Designing a minibinder against the ATP synthase epsilon chain

This site on the ATP synthase epsilon chain from Campylobacterales mixes glutamates with hydrophobic side chains across strands and loops. The chemical problem is to cover nonpolar surface without stripping water from charged or polar groups and leaving them unpartnered.

Target sequence: MLDLKLEIVTPNGLIFSDKVKEVVLPGEEGEFGVLPEHVGLFTLLGAGVIEFTKENSDTDAVVISSGNVTVYKDSIVALVEGAIPLEGKGEGDIAKALDGVRELLKDATDSQSVIASVEARLR

Starting binder, 68 residues: SSTENAKRNAREVEEYLGDNGRAFGWQRVAPNIVILEFKIIFDGRPAILNVTFDEDLDEILDIEIIPQ

All structures and binding effects here are inferred by computation, not observed in experiments. Each step makes one or more substitutions in the best binder so far, called the parent. Residues belong to the binder unless labelled as the target's.

1. A23M and L57K change Ala23, which grazes target Leu35 and Pro36 from the first strand, and Leu57, a loop residue with no lasting target contact. The pair appears to improve predicted binding and is carried forward. Met23 rests against target Leu35 while Lys57 stays out of contact. Added nonpolar packing is a plausible reason, but neither substitution is tested alone.

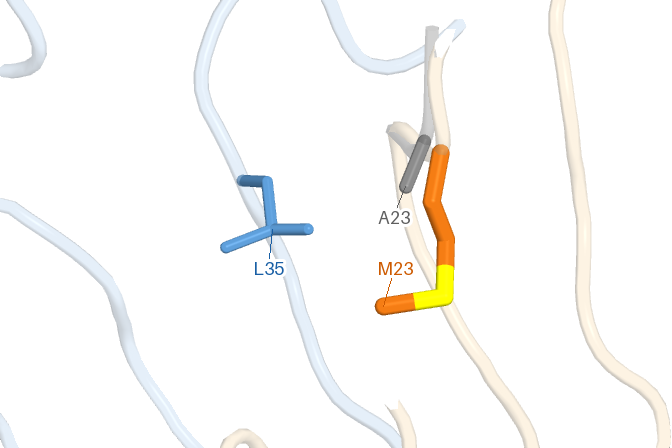
A23M beside target Leu35, with the old side chain gray, the new one orange and the target blue. In every panel, a dashed line is a polar contact in that particular model; a bond that most other predictions lack is treated as absent in the text.

2. R28L replaces a first-strand arginine that meets target Glu31 through backbone hydrogen bonding, packing and a salt bridge. This binder is expected to bind about as avidly as the parent, which stays. Leucine keeps the backbone bond and packing, and Gln27 gains hydrogen bonds to the target backbone, so the salt bridge seems replaceable.

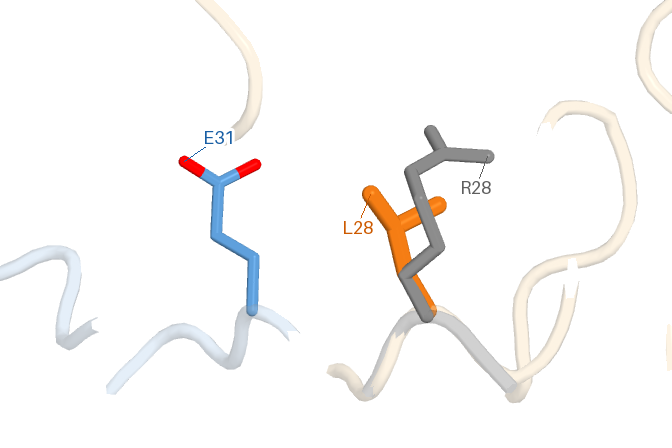
R28L beside target Glu31.

3. Next is F24H, at a first-strand phenylalanine that pairs backbones with target Leu35 and lies against target His38 and Val39. The result is a looser predicted binder. Histidine keeps these contacts and adds a hydrogen bond to the target Val39 backbone, but Lys39 loses its bond to target Glu37. This patch may prefer a nonpolar ring.

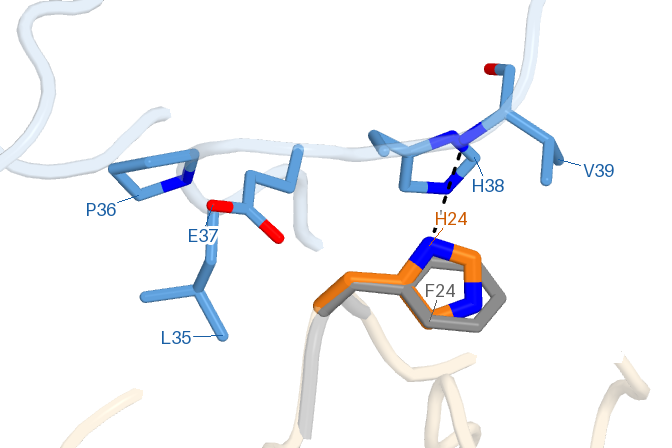
F24H with target Leu35 through Val39.

4. K7R and F24L alter helix residue Lys7, salt-bridged to target Glu22, and the ring lying on target His38 and Val39. Owing to the pair, the modelled complex weakens greatly. Arg7 makes no lasting contact, and Leu24 keeps its backbone bond but leans on target Glu37 instead. Either the lost bridge or the lost ring packing could be responsible.

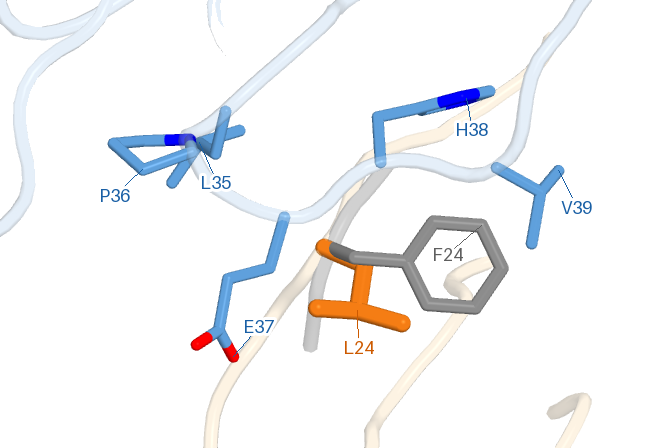
F24L with target Leu35 through Val39.

5. W26Y changes a first-strand tryptophan that covers target Val24, Glu31, Phe32 and Gly33 and pairs backbones with that glycine. Computationally, this binder compares unfavorably with the parent. Tyrosine retains only the glycine contacts, and the Lys7 salt bridge also goes. A single ring is probably too small to span this surface.

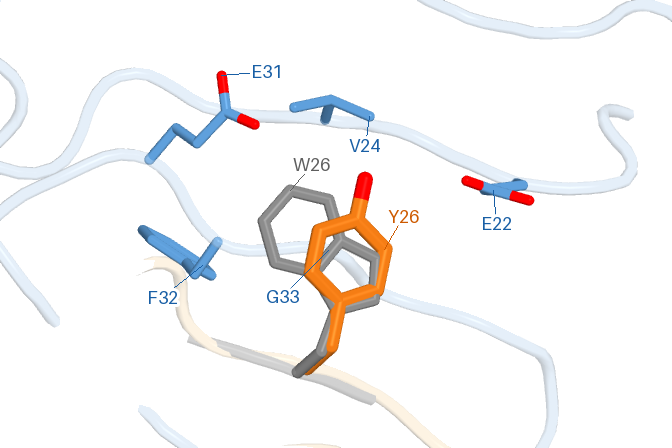
W26Y with target Glu22, Val24 and Glu31 through Gly33.

6. R28Y again replaces the arginine salt-bridged to target Glu31. It appears to improve binding in the model and joins the parent. Tyr28 keeps the backbone bond and packing, Gln27 gains a bond to the target Gly30 backbone, and Trp26 trades target Glu31 and Phe32 for Leu35. The strand may settle differently, though no single contact explains the gain.

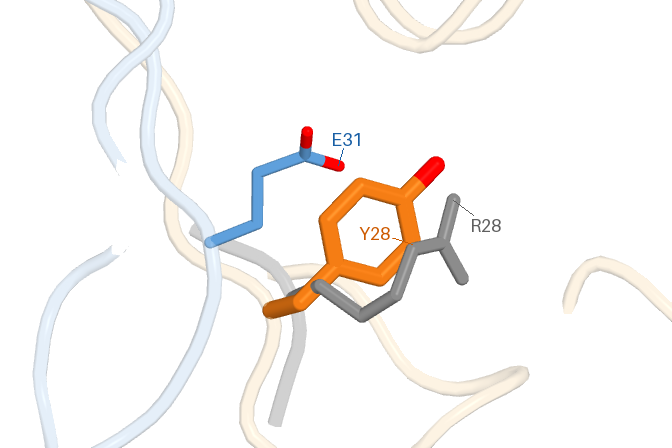
R28Y beside target Glu31.

7. S1G and Y28R change the terminal serine, which brushes target Glu51, and the tyrosine lying against target Glu31. This binder is predicted to bind less avidly than the parent. Gly1 still makes only glancing contact, Arg28 restores the salt bridge, and the Trp26 and Gln27 shifts of step 6 reverse. Either substitution may contribute.

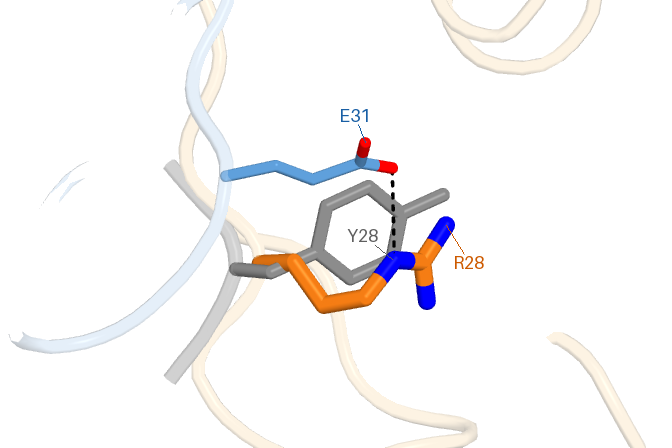
Y28R beside target Glu31.

8. S2A and W26T replace Ser2, now against target Val24, and Trp26, now against target Gly33 and Leu35. With both changes, the predicted complex weakens sharply, and the binder cannot be placed reliably. Losing the large indole ring is the likelier cause given step 5, although it is not isolated here.

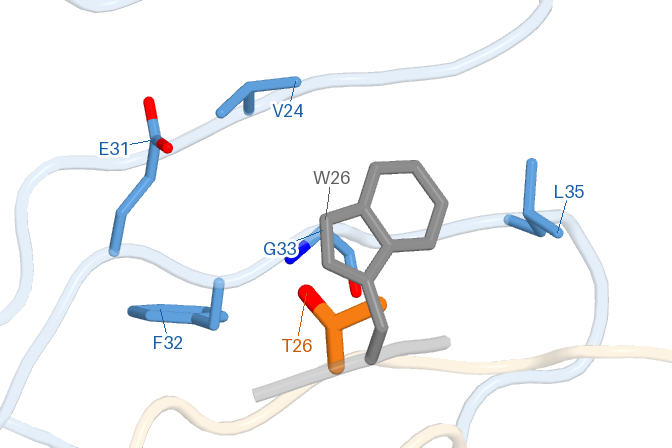
W26T laid onto the parent's pose, with target Val24, Glu31, Phe32, Gly33 and Leu35.

9. S1G alone removes the side chain of the serine that skims target Glu51. Computed binding is less favorable than the parent's. Gly1 has no stable contact, Ser2 leaves target Val24, and Trp26 shifts from target Leu35 to Glu31 and Phe32. Glycine may make the terminus too flexible, which could also contribute in step 7.

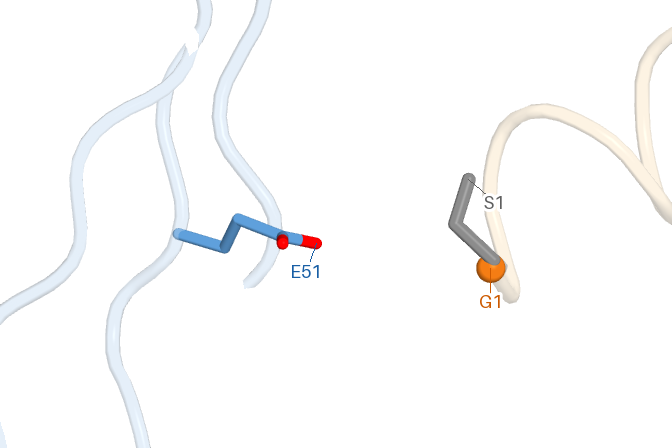
S1G beside target Glu51.

10. K39L and I48Y change second-strand Lys39, hydrogen-bonded to the target Glu37 backbone, and third-strand Ile48, just within reach of target Val39. Together they appear to impair predicted binding severely. Tyr48 packs against that valine, but Leu39 loses the bond, and Ser2, Thr3 and Lys7 lose contacts too. The added packing presumably cannot repay these losses.

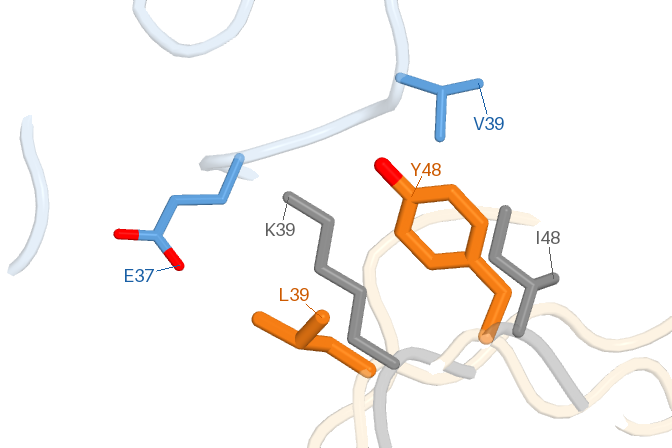
K39L and I48Y with target Glu37 and Val39.

11. Q27R replaces a first-strand glutamine that bonds to the target Gly30 backbone and rests on target Phe32. By prediction, this binder should bind less avidly than the parent. Arginine keeps the packing but loses the hydrogen bond, and Tyr28 stops packing against target Glu31. Extra positive charge seems a poor trade for a well-placed amide.

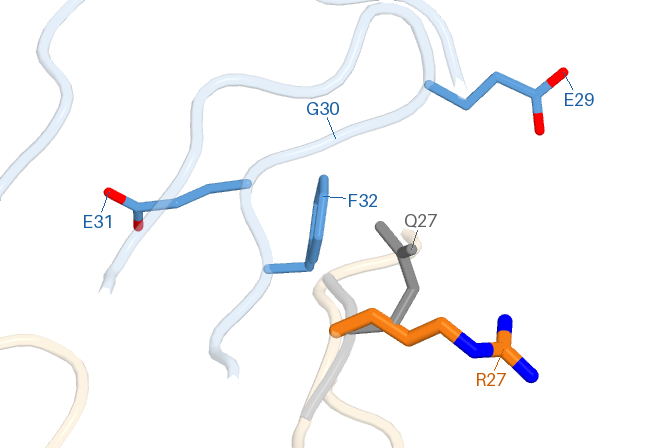
Q27R with target Glu29 through Phe32.

12. Q27H is evaluated at the same glutamine, which contacts target Gly30 and Phe32. The resulting binder is predicted to be looser than the parent. Histidine also keeps the packing and loses the hydrogen bond, with no contact changes elsewhere, which strengthens the case that this bond matters.

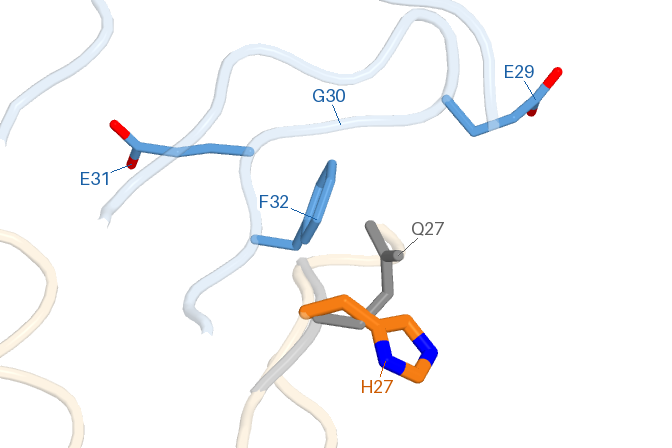
Q27H with target Glu29 through Phe32.

13. S2L and Y28R replace the serine against target Val24 and the tyrosine against target Glu31. Owing to the pair, the modelled complex strengthens, and this becomes the parent. Leu2 has no lasting contact, but Ser1 now hydrogen-bonds to target Glu31 and Glu51, and Arg28 regains its salt bridge, while Thr3, Lys7 and Met23 lose contacts. Since tyrosine outperforms arginine in step 6, Leu2 probably helps, perhaps by repositioning the terminus.

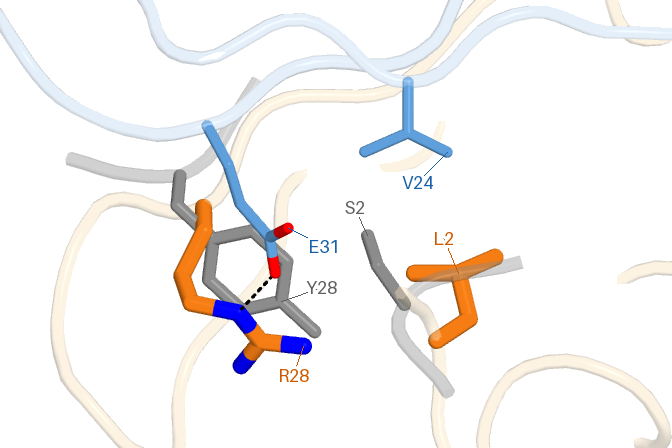
S2L and Y28R with target Val24 and Glu31.

14. S1Q and R28E change two partners of target Glu31, with Ser1 also bonded to target Glu51. Computationally, this binder compares very unfavorably with the parent. Both backbone bonds survive, but Gln1 loses target Glu51, and Glu28 puts a negative charge beside target Glu31. Repulsion likely adds to the cost of the lost bond.

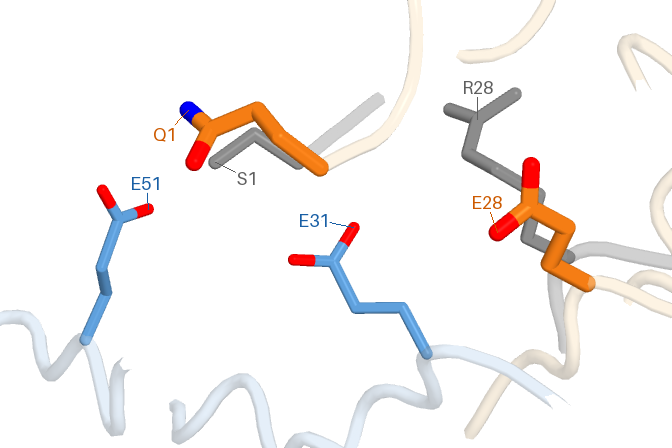
S1Q and R28E with target Glu31 and Glu51.

15. W26H and R28H replace the salt-bridging arginine and the tryptophan, which now bonds to target Glu22 and covers target Val24 and Glu31 through Gly33. The pair appears to impair modelled binding greatly. No dependable binding arrangement emerges, so blaming the smaller ring at position 26 remains an inference.

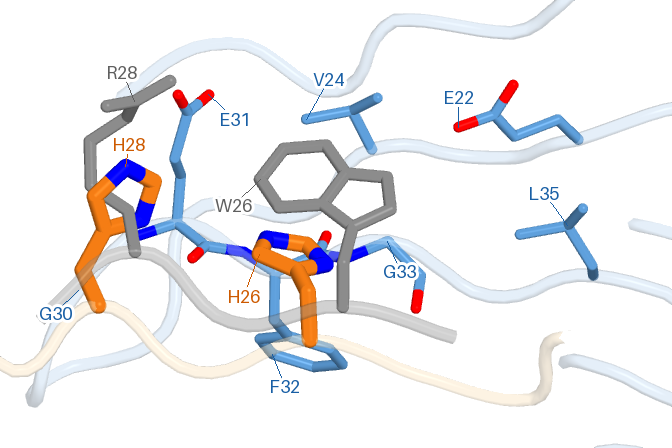
W26H and R28H laid onto the parent's pose, near target Glu22, Val24 and Gly30 through Gly33.

16. S1M and F24S remove the serine bonded to target Glu31 and Glu51 and the ring on target His38 and Val39. This binder is expected to bind less avidly than the parent. Both positions keep only their backbone bonds, and Lys39 loses its bond. Ile48 moves against target Val39 and Gln27 gains hydrogen bonds, apparently without making up the difference.

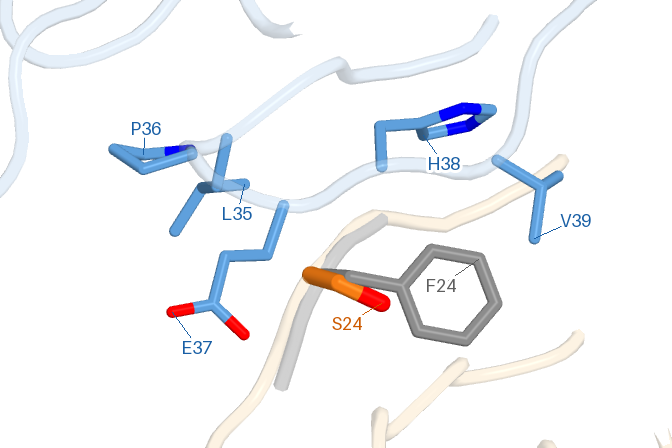
F24S with target Leu35 through Val39.

17. Under evaluation now are S1I and K39L, at the serine bonded to target Glu31 and Glu51 and the lysine bonded to target Glu37. The result is a far looser predicted binder. Neither new residue holds a target contact. Arg22 gains a salt bridge to target Glu37 and packing on target Leu2, but the lost hydrogen bonds probably matter more.

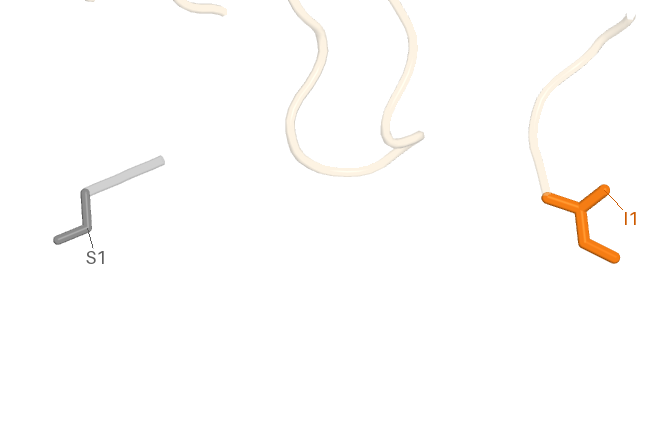
S1I with the parent laid onto the new pose and no target residue near enough to draw.

18. W26Q alone replaces the indole that bonds to target Glu22 and spans target Val24 and Glu31 through Gly33. Owing to this substitution, the predicted complex weakens drastically, and the binder's position becomes uncertain. Glutamine can also donate a hydrogen bond, so the broad aromatic surface is probably what is missed.

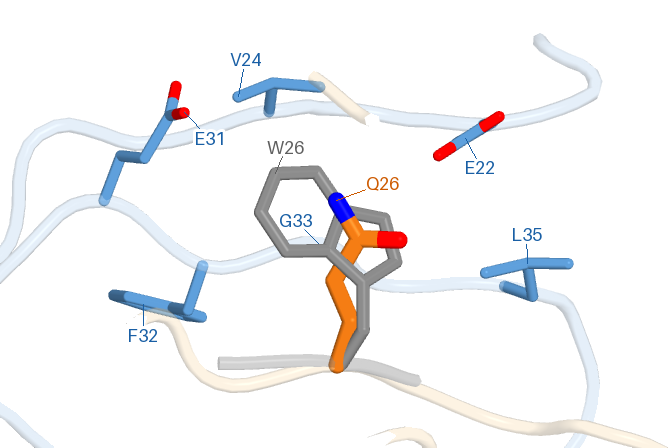
W26Q laid onto the parent's pose, near target Glu22, Val24 and Glu31 through Gly33.

19. F24P and W26A replace the two aromatic residues whose backbones pair with target Leu35 and Gly33. Computed binding is far less favorable than the parent's, and no trustworthy placement is found. Both rings are gone, and proline lacks a backbone NH, so packing and strand pairing may both suffer.

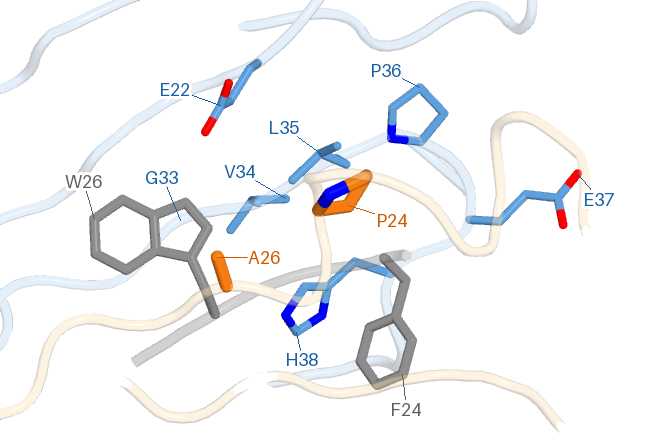
F24P and W26A laid onto the parent's pose, with target Glu22 and Gly33 through His38.

The best design comes from step 13. It carries S2L, A23M and L57K, has arginine back at position 28, and is predicted to bind far better than the starting binder, with a confidently modelled interface.

Final sequence: SLTENAKRNAREVEEYLGDNGRMFGWQRVAPNIVILEFKIIFDGRPAILNVTFDEDKDEILDIEIIPQ

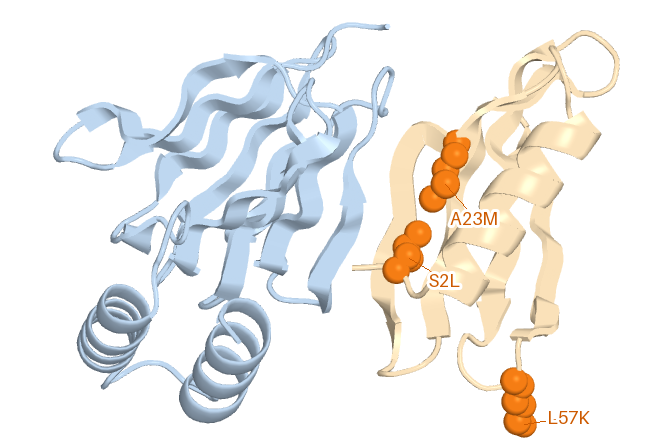
The final complex, with the target pale blue, the binder pale orange and side chains that differ from the start as orange spheres.

The predictions favor a binder strand whose positions 24, 26 and 28 pair backbones with target Leu35, Gly33 and Glu31. Along it, they favor phenylalanine at 24 against target His38 and Val39, the broad ring of tryptophan at 26, and glutamine over arginine or histidine at 27. Position 28 is more tolerant, accepting arginine, leucine or tyrosine against target Glu31.

On the flanks, they favor hydrogen bond donors: Lys39 for the target Glu37 backbone, and Ser1, followed by leucine, for target Glu31 and Glu51. They disfavor smaller side chains at 24 or 26 and glycine at 1. On the evidence of paired substitutions only, they also argue against an acid at 28 and hydrophobic replacements for Ser1 or Lys39.